Mutating an antibody Fv against a Paenibacillus DUF2726 protein

The surface this antibody covers centres on the target's final helix and the short glycine tail after it. Beside them lie hydrophobic side chains from neighbouring strands, with charged and polar loops around the rim. The target is a DUF2726 domain-containing protein from Paenibacillus, and the sequence here may be just one domain of it.

Target: MWTLLSELLNQDDKYNNLIFTTQVYLKNLLNNTAKLNDEELSYVKHNSSVDFVIYYKLNKQPLLVIEVDGFSYHENNVQQSRRDVLKNGILKKYDLPLLRLATTGSNEEEKIKNELDKVLMGG

Starting Fv: VH: EVQLVESGGDLVKPGGSLKLSCAASRFDFSFFYMSWVRQTPDKRLEWVATINGDSNKKYYPDSVKGRFTISRDNAKNTLYLQMSSLRSEDTAMYYCARIFKGSLQYWGQGTSVTVSS VL: DVVMTQTPLSLPVSLGDQASISCRSSQSLLDSDGNTYLHWYLQKPGQSPKVLMYKVSNRASGVSDRFSGSGSGTDFTLKISRVEAEDLGVYFCSQTHNKKITFGAGTKLELK

Predicted structure:
Amino acid sequence: MWTLLSELLNQDDKYNNLIFTTQVYLKNLLNNTAKLNDEELSYVKHNSSVDFVIYYKLNKQPLLVIEVDGFSYHENNVQQSRRDVLKNGILKKYDLPLLRLATTGSNEEEKIKNELDKVLMGG
Amino acid sequence: EVQLVESGGDLVKPGGSLKLSCAASRFDFSFFYMSWVRQTPDKRLEWVATINGDSNKKYYPDSVKGRFTISRDNAKNTLYLQMSSLRSEDTAMYYCARIFKGSLQYWGQGTSVTVSS
Amino acid sequence: DVVMTQTPLSLPVSLGDQASISCRSSQSLLDSDGNTYLHWYLQKPGQSPKVLMYKVSNRASGVSDRFSGSGSGTDFTLKISRVEAEDLGVYFCSQTHNKKITFGAGTKLELK
Repeated sequence: MWTLLSELLNQDDKYNNLIFTTQVYLKNLLNNTAKLNDEELSYVKHNSSVDFVIYYKLNKQPLLVIEVDGFSYHENNVQQSRRDVLKNGILKKYDLPLLRLATTGSNEEEKIKNELDKVLMGG
Repeated sequence: EVQLVESGGDLVKPGGSLKLSCAASRFDFSFFYMSWVRQTPDKRLEWVATINGDSNKKYYPDSVKGRFTISRDNAKNTLYLQMSSLRSEDTAMYYCARIFKGSLQYWGQGTSVTVSS
Repeated sequence: DVVMTQTPLSLPVSLGDQASISCRSSQSLLDSDGNTYLHWYLQKPGQSPKVLMYKVSNRASGVSDRFSGSGSGTDFTLKISRVEAEDLGVYFCSQTHNKKITFGAGTKLELK
């Protein structure tokens, strides 16, 4: 994924001002905690992270959060399912677009390009 | 600060042609979708055209399709609107705008087009 | 095309009043991606329009928290908790669906 993002952002002039970062604490993506319920707030305070974030570097605006299945070690399906629901809900409340990818996928580049296009134009 | 400056508005006769320009600065022009939106004399807003960053996607309402062409020159940071077969109902203030997350985030000051005999 | 209907077309207020503007669409604005592409613009006298709210409830940069947007499906509301002189002008709702953009007729917020 790191190599794919690096190549993707360098191959097209329209991505010249995009950068990405790995293992970003979820709390660092939120301007405040006002939209969070108690369970979500506890989740954020435990240093929960996302795998990748693409930013528009001129204003440091987060554009797209990328989660990759199997990128980080996970404990069990029940805890992972609940953490995924909490993470997805928090990202949606703060208008942070999310793309989930499998590490074995063959069209990951096109999926990322399509999500960036939706971030720009909508729908 | 994002800056958009329209130019090329004029008085033209029905059936005529006109090309509008929008100079963009202080943002990565080639990344963003850009649009033209017009405001008619009754103050209503009407979308006219949209183009993506690499010009392979262009969208128009039926009212202007086939008469208007949106284009861009990313090397010059300039958006264009080529208008032909102009009609009196095309009389408006023409704005260029940058799209982000589906909304028209930044608008220029506009350039005035009048189509009259 | 999606028709956007605003009410009222004129809204006289006193400074400090609460104000509420309605926008209704001829079809649902909920996209398959789970987002609702309904936006608000303010055009102050002698100026070009400026984005106020995007995707129903998100305030654009620099917009006061006196503004709030709500609604779903086809019915949307913009609220101003305490009207100030800088809020006067024409408010437009707008939608983006399938890369097409349509606008409401506008609501003029003006002093009594």

All structures and binding outcomes here come from computation, and none has been measured. Numbering runs sequentially along each chain. Binder residues carry VH or VL, and residues without a prefix are the target's.

At the start, VH F31, VH F32 and VH F100 gather around L120, while VH Y33, VH T50 and VH I99 meet M121. VL covers the tail, G122 and G123, and salt bridges reach K14, D95 and D117. Each mutant is built on the best design so far, the baseline, and compared with it.

VL Y54R: a worse binder, by prediction. This framework tyrosine only grazes D95, and with arginine the model cannot place the binder reliably. An arginine near an aspartate looks attractive, but VH K101 and VL K55 already pair with D95, so more positive charge may crowd the spot. The tyrosine stays.

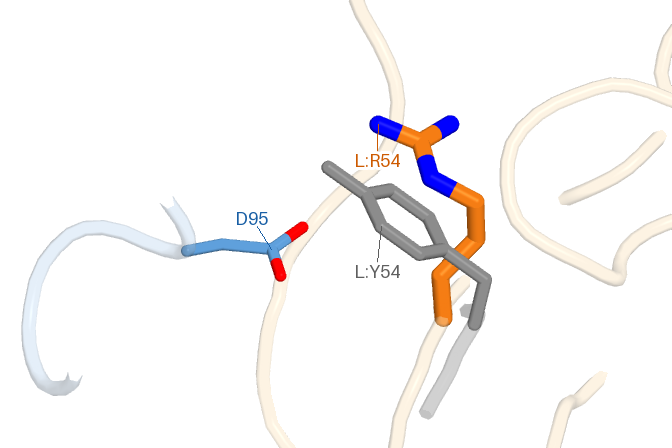
VL Y54R beside target D95, with the old side chain in gray, the new one in orange and target residues in blue. Throughout, dashed lines are the polar contacts of just the one model drawn; the text goes by what most predictions agree on, which may be fewer bonds.

It seems from the model that the VH S30N mutant binds more strongly than the baseline. In CDR-H1, the serine brushes K14, and the longer asparagine brushes both D13 and K14. Elsewhere, VH K101 settles against D95. An amide is a reasonable neighbour for a polar loop, though such faint contacts do not fully explain the gain. VH S30N joins the baseline.

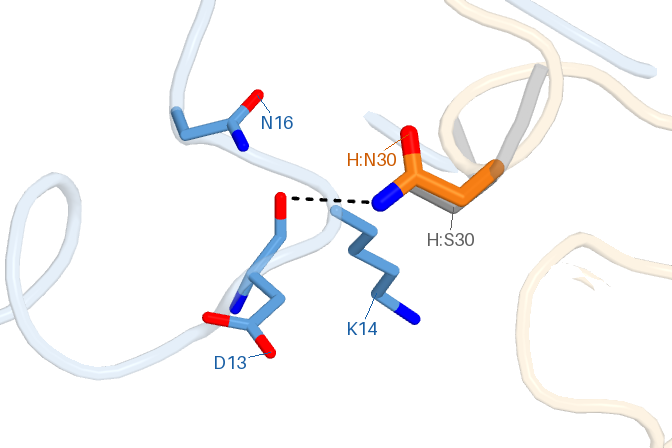
VH S30N with target D13, K14 and N16.

Binding-wise, the mutant combining VH N30Y and VH D54Y is predicted to be severely impaired. Both positions face the loop around K14, with which VH D54 in CDR-H2 forms a salt bridge. The mutant has no dependable modelled arrangement. Losing the charge or forcing two rings against the loop could be responsible, and neither mutation is kept.

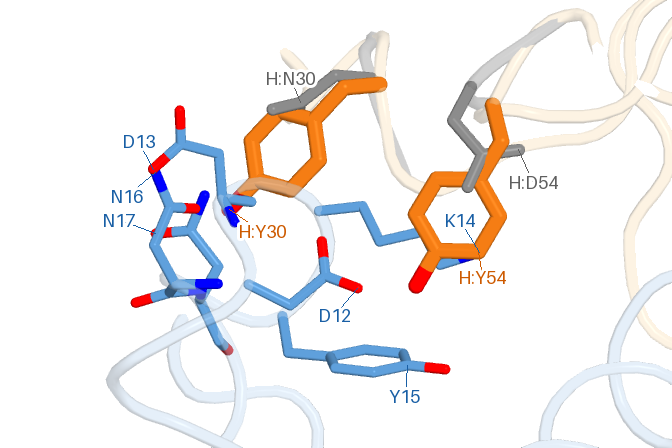
VH N30Y and VH D54Y laid onto the baseline pose, near target D12 through N17.

Carrying VH I99L and VH F100S, the binder is expected to bind far more weakly than the baseline. In CDR-H3, the isoleucine rests on M121 and the phenylalanine nestles among Q61, L63, V119 and L120. No trustworthy placement emerges for the mutant. Replacing that ring with a small polar serine is the likelier cause, although the pairing prevents a firm assignment. Both are dropped.

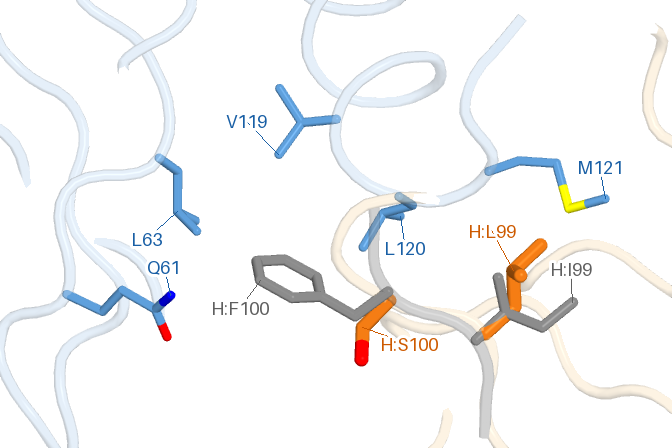
VH I99L and VH F100S laid onto the baseline pose, with target Q61, L63, V119, L120 and M121.

Upon VH F31W, the modelled complex forms far less readily. This CDR-H1 phenylalanine sits among Y15, L18, L63 and L120, and with tryptophan the binder's position becomes uncertain. The side chain is still aromatic, so the likely problem is a larger ring in a closely fitted hollow. Phenylalanine is retained.

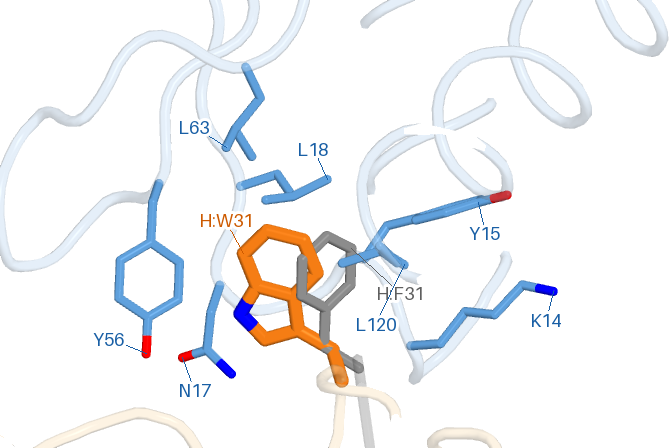
VH F31W among target residues including Y15, L18, Y56, L63 and L120.

In the mutant with VH K101R and VL T96L, the binder's predicted hold on the target is stronger. The CDR-H3 arginine keeps the lysine's salt bridge to D95 and its backbone hydrogen bonds to V119 and L120, though it loses the other contacts with D95 in this model. In CDR-L3, threonine hardly reaches G123, whereas leucine lies against G122. VL D31 and VL Y37 also gain contacts with G123. Better coverage of the tail is a plausible explanation, since glycine leaves its backbone exposed, but neither mutation is tested alone. Both enter the baseline.

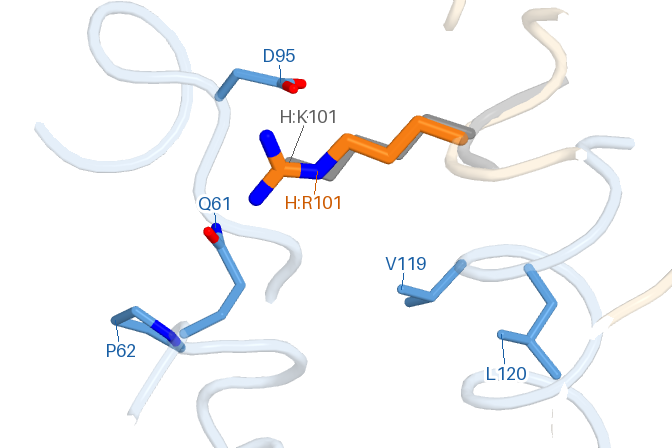
VH K101R with target Q61, P62, D95, V119 and L120.

VH D54E with VH G102A: no real change in predicted binding. Glutamate preserves the salt bridge to K14 and also leans against that lysine. Alanine, in CDR-H3, preserves the backbone hydrogen bond to L120 and adds contact with M121. At the tail, VL D33 gains a hydrogen bond to G123 while VL D31 and VL Y37 lose their packing there. The gains and losses may cancel, and the baseline stands.

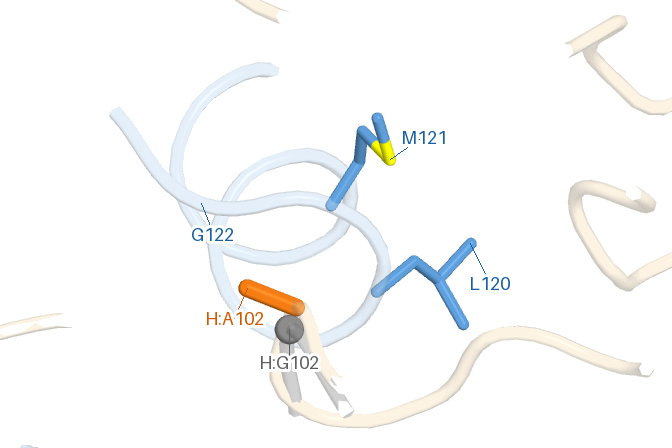
VH G102A beside target L120, M121 and G122.

The VH N30S mutant seems, in the model, to bind less strongly than the baseline. This reversal gives up the asparagine's light touches on D13, K14 and N17, and serine makes no lasting contact. VH F32 also slips off L120, and VL N58 off D95. Asparagine has now beaten serine in two backgrounds, perhaps by subtly adjusting how the whole Fv sits, so it stays.

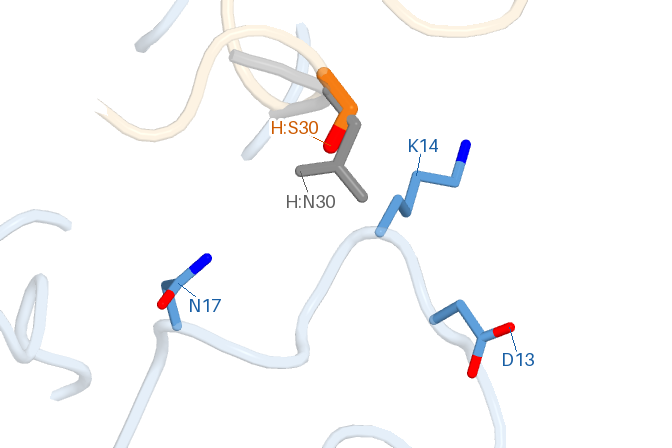
VH N30S with target D13, K14 and N17.

For binding, the VH I99M mutant is computed to be essentially unchanged. Methionine rests on M121 just as isoleucine does. This CDR-H3 position appears to tolerate a different hydrophobic shape, which adds to the suspicion that VH F100S did the earlier damage. The baseline keeps isoleucine.

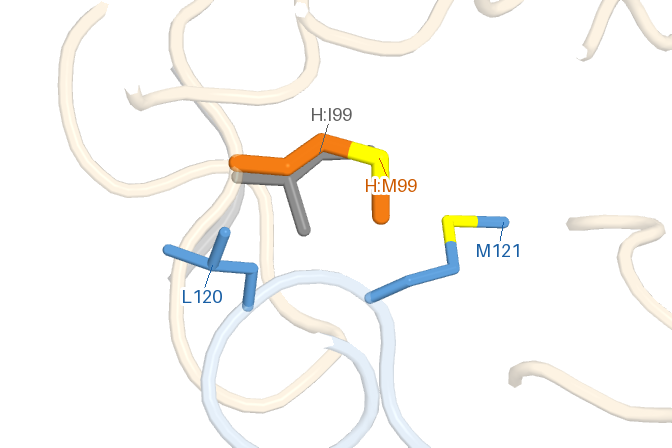
VH I99M beside target L120 and M121.

With VL N58Y, the binder is improved in predicted binding relative to the baseline. The CDR-L2 asparagine contacts only D95. Tyrosine lies against both D95 and K92 and hydrogen-bonds to the K92 backbone, while VL Y54 also closes in on D95. A long ring with a polar tip seems well suited to this rim, extending the interface to the neighbouring helix without adding charge. VL N58Y is carried forward.

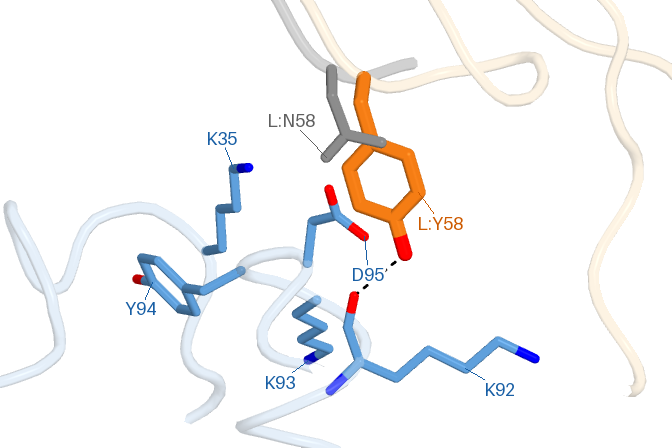
VL N58Y with target residues including K92, K93, Y94 and D95.

Upon VH F31T and VL D33L together, the complex is expected to form far less readily. The phenylalanine spans N17, L18, Y56, L63 and L120. Threonine keeps only L120 from that set and adds a hydrogen bond to the K14 backbone. In CDR-L1, leucine rests on K118, which the aspartate merely skimmed. Among the wider shifts, VH D28 loses a hydrogen bond to Y56, VH F32 leaves L120, and VH D54 comes near the like-charged D12. An underfilled hydrophobic hollow is the probable cause, though the VL mutation may contribute. Neither is adopted.

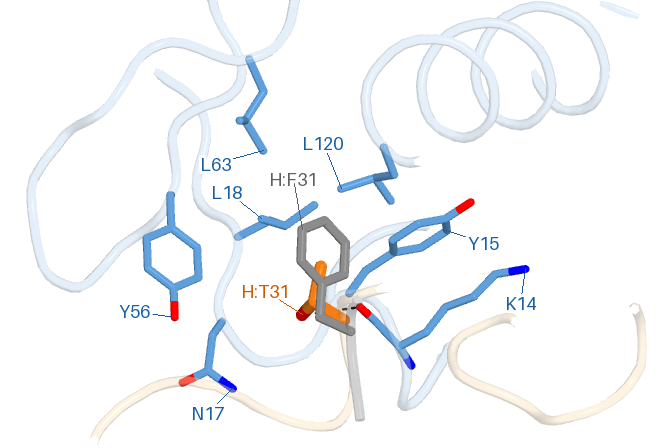
VH F31T with target residues including K14, L18, Y56, L63 and L120.

In the mutant with VH F32N and VH T50I, the modelled hold on the target is much weaker. The CDR-H1 phenylalanine lies across Y56 and L120, whereas asparagine offers only a hydrogen bond to Y56. In CDR-H2, isoleucine contacts M121 as threonine did. VH F100 picks up contact with Y56, but VH D28 loses its hydrogen bonds there. The missing ring is the more obvious suspect, although it is not isolated. The baseline remains.

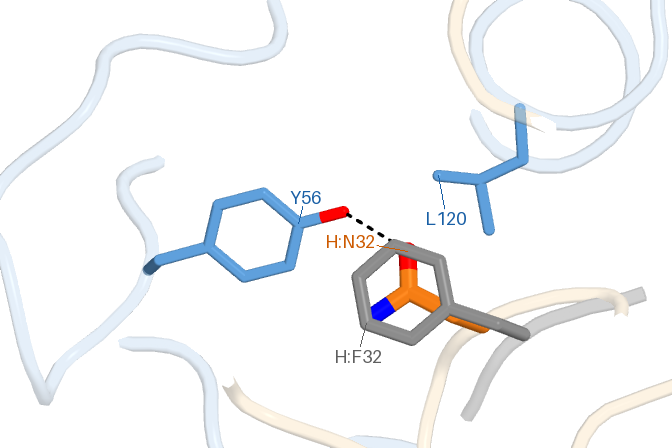
VH F32N beside target Y56 and L120.

VH Q105E: no appreciable change in computed binding. Neither glutamine nor glutamate at this CDR-H3 position makes steady contact with the target, so the new charge presumably has little to act on. The mutation is left out.

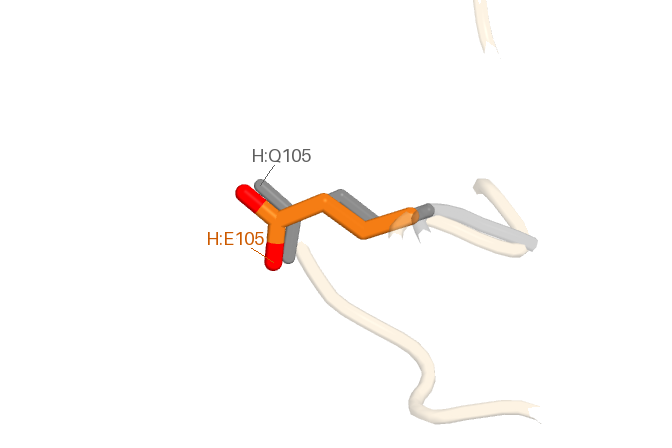
VH Q105E, with no target residue close enough to draw.

It seems that the mutant with VH F27S and VH G102E binds far less strongly than the baseline, going by the prediction. The CDR-H1 phenylalanine lightly touches Y56 and L58, and the glycine now forms a backbone hydrogen bond with M121. The model finds no convincing arrangement for the mutant. Serine may deprive CDR-H1 of structural support, or glutamate may be too large and charged for a spot where alanine appeared to fit. Both are discarded.

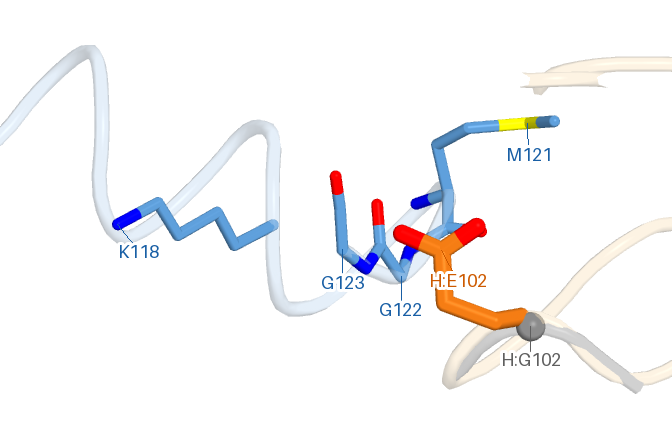
VH G102E laid onto the baseline pose, with target K118, M121, G122 and G123.

The best design overall carries VH S30N, VH K101R, VL N58Y and VL T96L. It is predicted to bind far better than the start, and its interface is modelled with confidence.

Final Fv: VH: EVQLVESGGDLVKPGGSLKLSCAASRFDFNFFYMSWVRQTPDKRLEWVATINGDSNKKYYPDSVKGRFTISRDNAKNTLYLQMSSLRSEDTAMYYCARIFRGSLQYWGQGTSVTVSS VL: DVVMTQTPLSLPVSLGDQASISCRSSQSLLDSDGNTYLHWYLQKPGQSPKVLMYKVSYRASGVSDRFSGSGSGTDFTLKISRVEAEDLGVYFCSQLHNKKITFGAGTKLELK

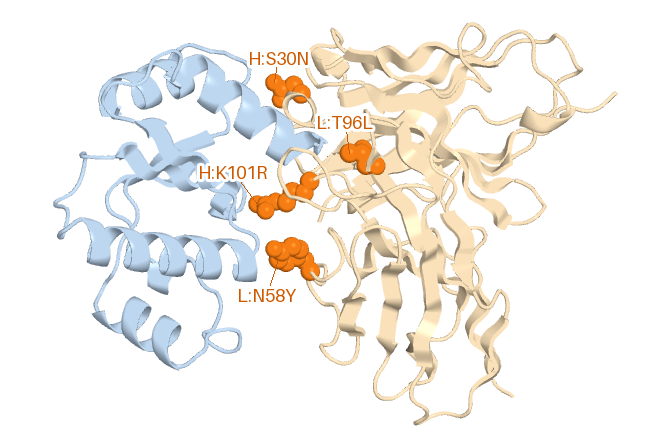
The final complex, with the target in pale blue, the binder in pale orange and side chains that differ from the start as orange spheres.

The predictions favor a binder that covers the hydrophobic patch of L18, Y56, L63 and L120 with phenylalanines at VH 31, VH 32 and VH 100. Next to M121, they accept isoleucine or methionine at VH 99. They favor keeping the CDR-H3 backbone bonded to the end of the target's helix, with a small residue at VH 102, and covering the tail with VL Y37 and VL L96, the latter tested only alongside VH R101.

Around the rim, the best models have an acid at VH 54 for K14, VH Y33 and VH K57 for D117, and positive side chains at VH 101 and VL 55 for D95. Asparagine at VH 30 and tyrosine at VL 58 each improve predicted binding on their own. The predictions disfavor tryptophan at VH 31 and arginine at VL 54, as well as the paired mutations that put tyrosines against the K14 loop or trade a central phenylalanine for a small polar residue.